# Fitting a nanobody to a helix of a streptococcal glycosyl transferase

An asparagine near the end of a helix marked this site, held by two hydrogen bonds from the backbone of the starting nanobody. The target was a family 8 glycosyl transferase from Streptococcus. The structures and binding effects described here, however plausible, were all computed rather than measured.

Target sequence: MEHLEFLIKALPDVHFHILAHTTFASQVVDLQRYLNVTIYPGFNRYNFENVLSKVDFYLDINHFNEIMNITQEIHNLGKPIFAFDNTSKDPTGGSQIFSSQTPETMVVAIKAYLNSLDK

Starting nanobody: EVQLQASGGGFVQPGGSLRLSCAASGAISNVLAMGWFRQAPGKEREFVSAIVLGRGVKHYYADSVKGRFTISRDNSKNTVYLQMNSLRAEDTATYYCAWYILRSDGLIKDYWGQGTQVTVSS

Numbering is sequential along each chain, with no antibody scheme. The target helix, including E104, T105, V108, A112 and that asparagine, N115, lay against the nanobody's framework and loops, while CDR3 also reached target Q96 on a strand. All substitutions were in the binder, each variant being made from the running best.

## 1. G54->E

G54 in CDR2 only grazed target N115. The predicted outcome of G54->E was a large loss of binding. No reliable pose emerged; perhaps the loop needed glycine's backbone freedom or had no room for a side chain.

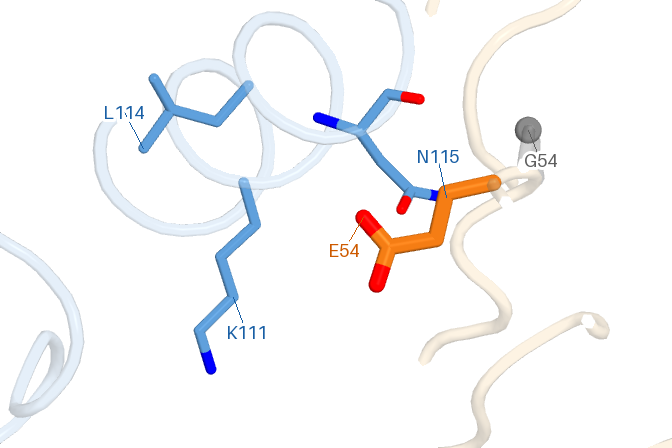
G54->E laid onto the earlier pose, with the old residue gray, the new one orange and target K111, L114 and N115 blue. The close-ups each come from a single predicted structure, whose polar contacts are dashed; the text goes by what most predictions agree on, which may be fewer bonds.

## 2. G56->N

G56, also in CDR2, made a backbone hydrogen bond to target N115. I'd call G56->N a winner for predicted binding, and it became the running best. Asparagine kept that bond and added one to target D118. Its amide can donate to a carboxylate, which probably explained the gain.

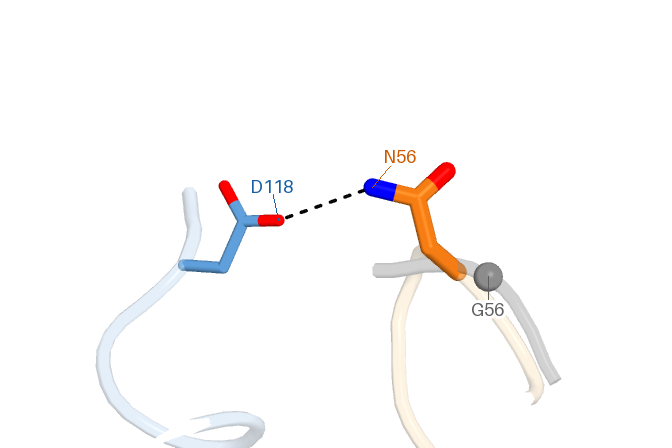
G56->N beside target D118.

## 3. V52->H

V52 in CDR2 sat against target K111, A112 and N115. The V52->H variant was predicted to perform far worse than the running best. Histidine touched target V108, K111 and A112 and made hydrogen bonds to A112 and N115. However, binder F37, A50 and N56 lost their respective contacts with target T102, V108 and D118, suggesting that the larger ring displaced the surrounding interface.

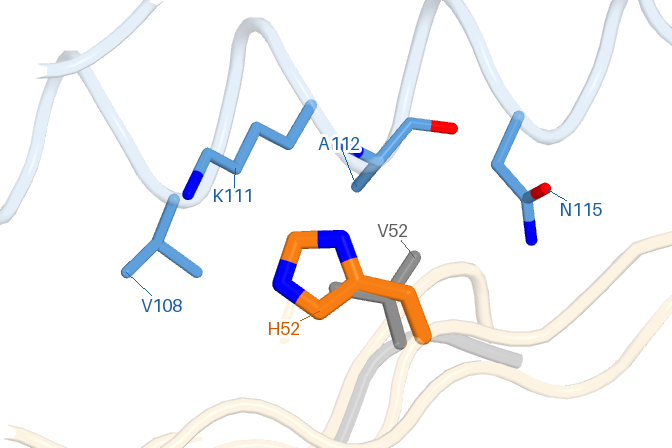
V52->H among target V108, K111, A112 and N115.

## 4. A33->V + G54->K + Y100->M

A33 in CDR1 brushed target V108 and A112, and G54 brushed N115. Y100 in CDR3 lay on target T105, V108 and A109, hydrogen bonding to the T105 backbone. The computed outcome was a large loss of binding, without a dependable pose. Losing tyrosine's ring and hydroxyl was a plausible cause, but so was replacing G54 again.

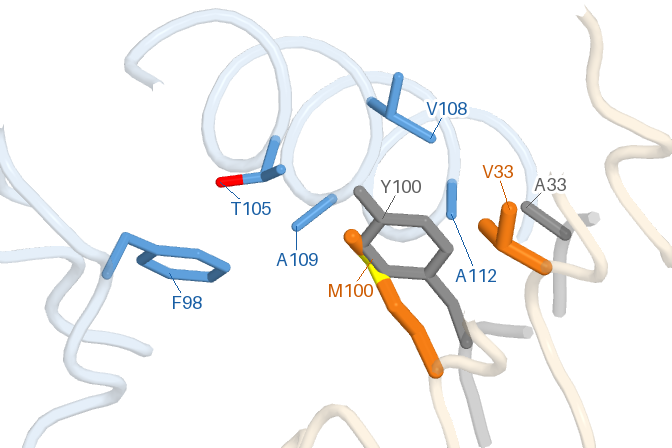
Y100->M and A33->V with target T105, V108, A109 and A112.

## 5. L32->V + L53->I + I108->A

L32 in CDR1 touched target A112, and the L53 backbone in CDR2 bonded to target N115. I108 in CDR3 rested on target Q96 and Y113, with a backbone hydrogen bond to Q96. I'd call this set a heavy loser for predicted binding. The binder could not be placed confidently. Trimming two hydrophobic side chains may have removed useful packing.

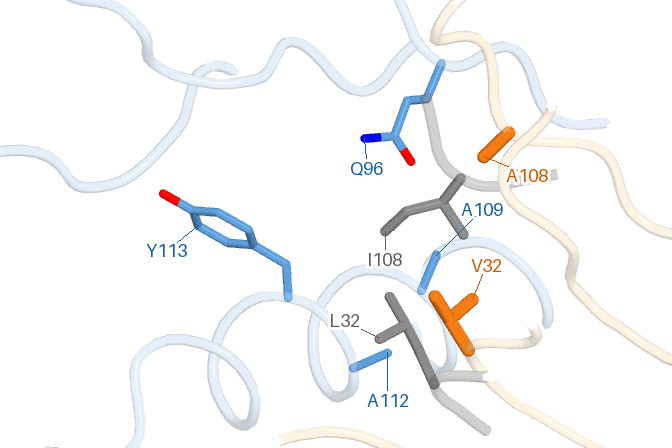
I108->A and L32->V with target Q96, A109, A112 and Y113.

## 6. G106->H

G106 in CDR3 scarcely reached target Q96. The G106->H variant was modelled as on par with the running best and was not kept. Histidine found no lasting contact, so it probably had little to contribute.

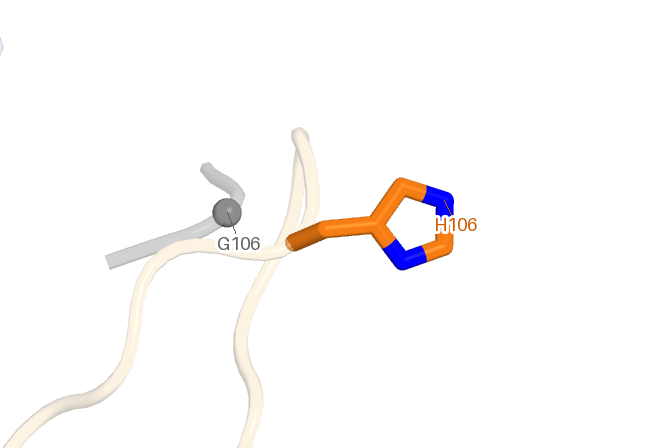
G106->H, with no target residue near enough to draw.

## 7. A50->P + N56->L + L107->Y

A50 in CDR2 touched target V108, N56 bonded to target N115 and D118, and L107 in CDR3 leaned on target Q96. The predicted outcome was a large loss of binding, with no trustworthy pose. Proline may have distorted the backbone, and leucine cannot make asparagine's side-chain hydrogen bond, but neither effect was isolated.

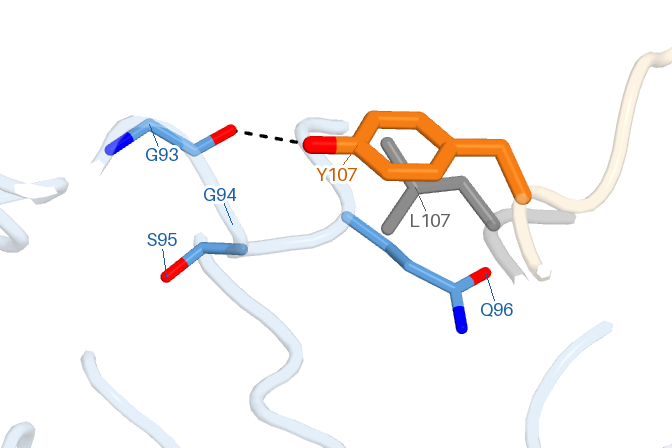
L107->Y beside target G93, G94, S95 and Q96.

## 8. G54->N + R55->Y + Y100->T

G54 skimmed target N115, R55 in CDR2 lay against target K119 and bonded to its backbone, and Y100 covered target T105, V108 and A109. I'd call the combination a loser for computed binding, by a wide margin. The pose was unresolved. Threonine was probably too short to replace tyrosine, though the CDR2 substitutions could have mattered as much.

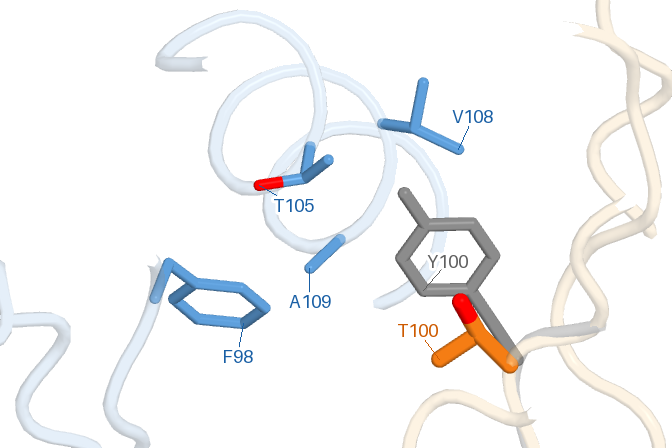
Y100->T laid onto the earlier pose, with target F98, T105, V108 and A109.

## 9. L32->I + L107->Y + I108->R

L32 met target A112, L107 and I108 shared target Q96, and I108 also reached target Y113. This variant was predicted to perform far worse than the running best and gave no convincing complex. My suspicion fell on the charged arginine in a place suited to isoleucine, although the three substitutions could not be separated.

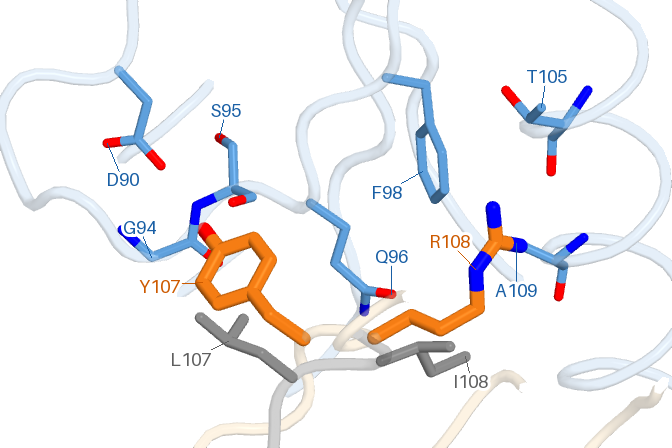
I108->R and L107->Y laid onto the earlier pose, near target G94, Q96, F98 and A109.

## 10. A33->G + V52->L + Y100->F

A33 lightly touched the target helix, V52 contacted its K111, A112 and N115, and Y100 bonded to its backbone at T105. The modelled outcome was a loss of binding. Phenylalanine kept the ring's packing but lost the hydrogen bond, L52 lost target N115, and G33 made no stable contact. Binder I108 gained target F82, while binder F37 and N56 let go of target T102 and D118. The missing hydroxyl and the longer leucine could both have contributed.

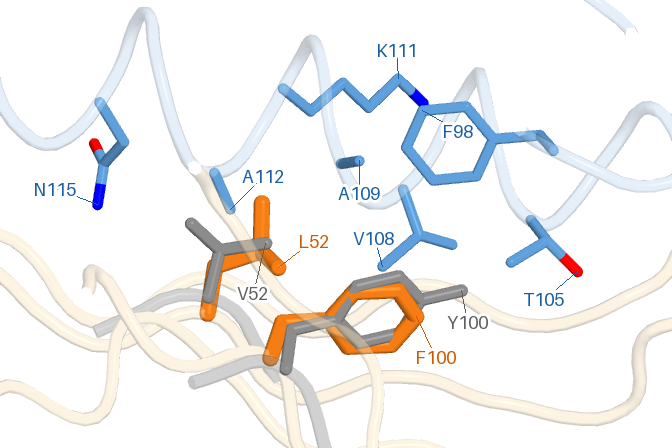
Y100->F and V52->L with target T105, V108, A109, K111, A112 and N115.

## 11. L32->N + L53->I + G106->A

L32 rested on target A112, L53 bonded to target N115, and G106 grazed target Q96. I'd call this trio a loser for predicted binding. N32 and I53 preserved the old contacts, and A106 brushed target G78, P80 and Y113. Binder I108 gained target A109, but V52 lost target A112 and Y100 lost its packing against target T105, hinting at poorer seating on the helix.

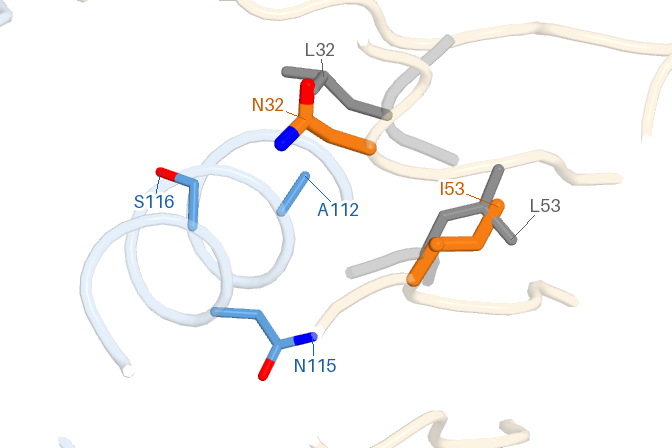
L32->N and L53->I with target A112, N115 and S116.

## 12. M34->N + L102->R + D110->L

M34 in CDR1 and L102 and D110 in CDR3 had no persistent contact with the target. The variant was predicted to perform better than the running best, and all three substitutions were carried forward. L110 now lay against target T105, R102 grazed target Y113 and S116, and N34 still made no steady contact. Exchanging a charge for leucine beside threonine's methyl group seemed the likeliest benefit, though it was never tested alone. The gain came despite L32 loosening from target A112 and N56 losing its bond to target D118.

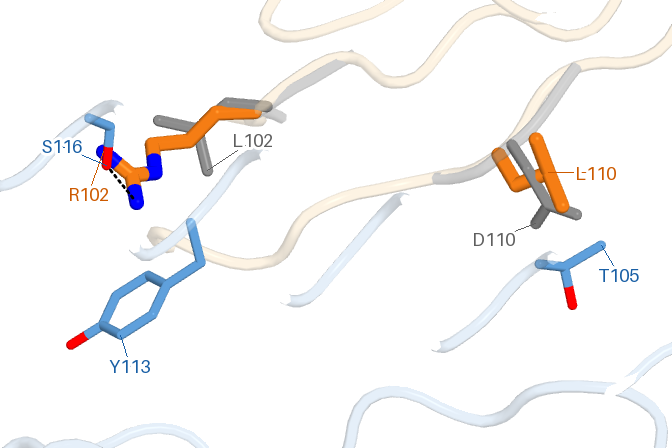
D110->L and L102->R with target T105, Y113 and S116.

## 13. G54->N + R55->Y + L110->R

G54 lay near target N115, R55 held target K119, and L110 touched target T105. The computed outcome was a large loss of binding, leaving no reliable pose. The same CDR2 pair appeared in variant 8, making it a shared suspect, though a charge at binder position 110 may also have hurt.

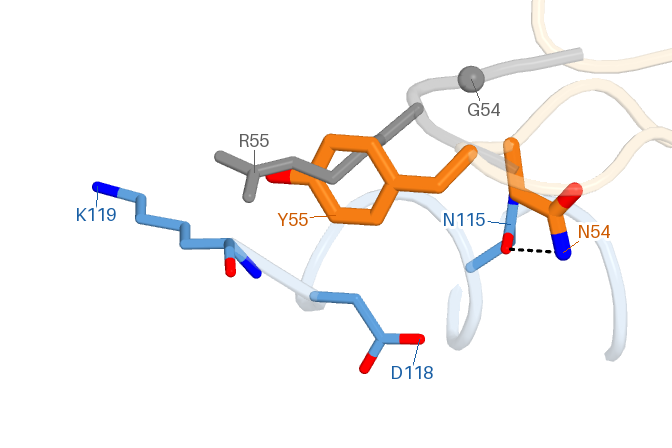
R55->Y and G54->N with target N115, D118 and K119.

## 14. L107->N

L107 now rested on target G94 and Q96. I'd call L107->N neutral for predicted binding, and leucine stayed. Asparagine kept Q96 and bonded to the target backbone at G94, while N56 regained target D118. Binder I108 lost its packing against Q96, so the changes may have cancelled.

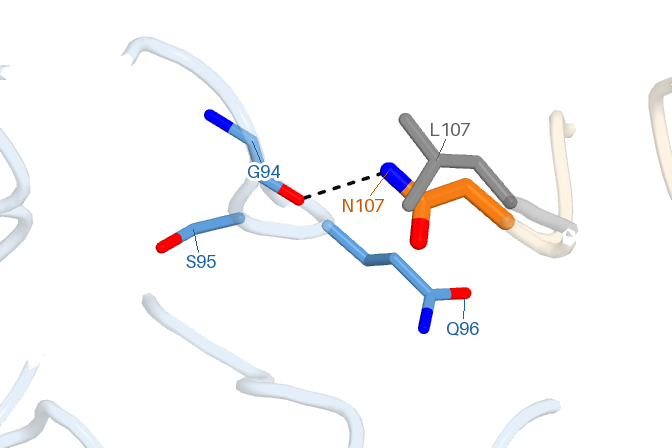
L107->N beside target G94, S95 and Q96.

## 15. N56->G + I101->G + L110->D

The N56 backbone bonded to target N115, I101 in CDR3 had no regular contact, and L110 met target T105. This variant was computed to perform far worse than the running best. G56 merely brushed target N115, as D110 did target F98. Binder V52, Y100 and I108 each lost packing, although L32 regained target A112. Undoing two retained substitutions probably hurt, and G101 may have slackened CDR3.

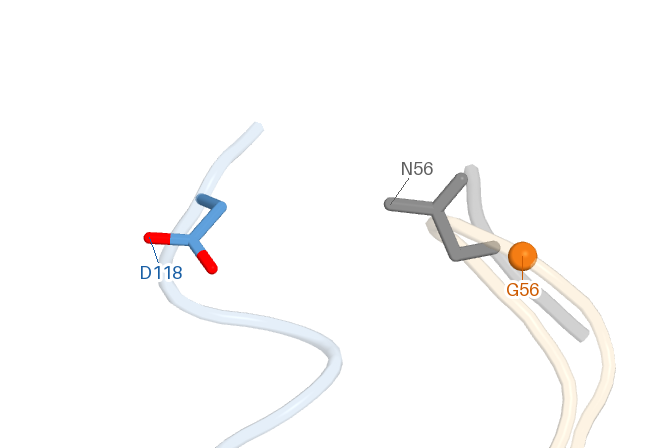
N56->G beside target D118.

## 16. A33->N + L53->I + Y100->W

A33 sat close to target V108 and A112, L53 bonded to target N115, and Y100 spanned target T105, V108 and A109. The predicted outcome was a large loss of binding. With no settled pose, I could only infer that two larger side chains might have crowded the helix.

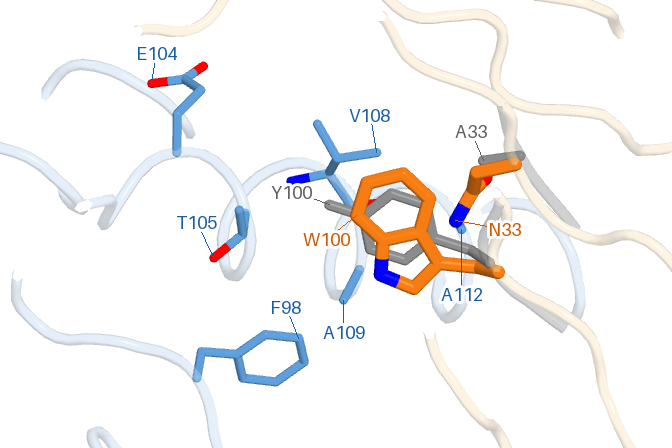
Y100->W and A33->N laid onto the earlier pose, with target T105, V108, A109 and A112.

## 17. L32->E + A33->S + L53->R

L32 by now only grazed target A112 and S116, A33 brushed target V108 and A112, and L53 bonded to target N115. I'd call these substitutions a severe loser for modelled binding. No credible pose remained, and the old contacts, light or made through the backbone, did not explain so large a drop.

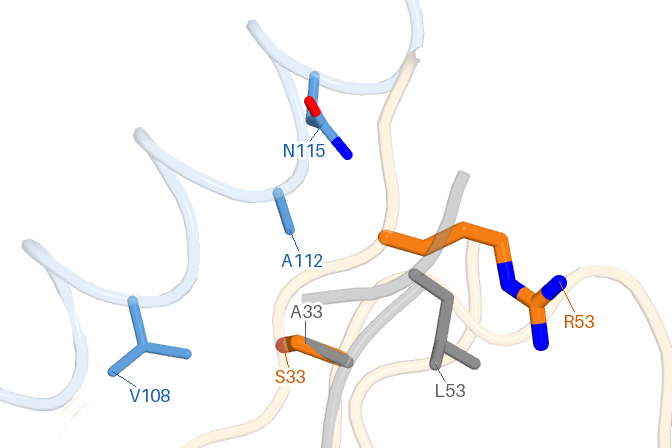
A33->S and L53->R laid onto the earlier pose, with target V108, A112 and N115.

## 18. L107->R

L107 still touched target G94 and Q96. The L107->R variant was predicted to perform on par with the running best and was not adopted. Arginine kept both contacts and bonded to the target backbone at G93, but binder I108 again lost its packing against Q96, apparently another even trade.

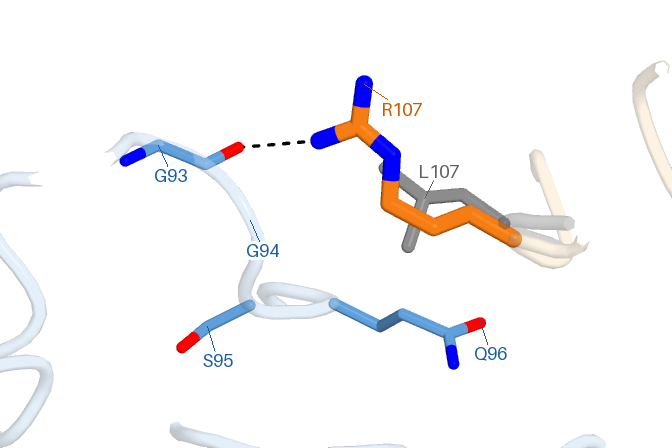
L107->R beside target G93, G94, S95 and Q96.

## What the target wants from a binder

The overall best was variant 12, carrying M34->N + G56->N + L102->R + D110->L. It had a confidently modelled interface and was predicted to bind far better than the start.

Final nanobody: EVQLQASGGGFVQPGGSLRLSCAASGAISNVLANGWFRQAPGKEREFVSAIVLGRNVKHYYADSVKGRFTISRDNSKNTVYLQMNSLRAEDTATYYCAWYIRRSDGLIKLYWGQGTQVTVSS

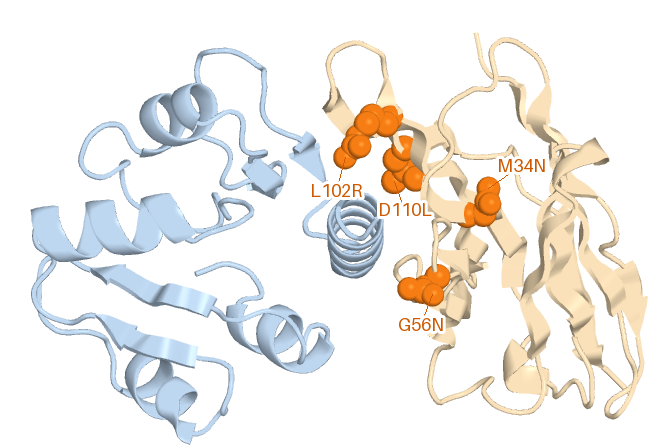
The final complex, with the target pale blue, the binder pale orange and side chains that differ from the start as orange spheres.

The predictions favored close, mostly nonpolar packing along the target helix from E104 to A112. Binder framework aromatics F37, F47, Y60 and W112 supplied much of it, together with small A50, compact V52 and Y100, which offered both a ring and a hydrogen bond. Leucine at binder position 110 appeared to extend that surface over target T105.

At the helix end, they favored a CDR2 that kept G54, bonded to target N115 through the backbone of L53 and N56, and placed R55 against target K119. Across the site, hydrophobic binder I108 held target Q96 and Y113, while neighboring positions 106 and 107 accepted polar side chains without benefit.

The clearest things to avoid were histidine at binder position 52 and glutamate at 54, each predicted to be very costly alone. Every variant replacing binder L32, A33, L53, R55, Y100 or I108 also fared worse, though always alongside other substitutions. An added hydrogen bond tended to improve predicted binding only when the existing packing survived.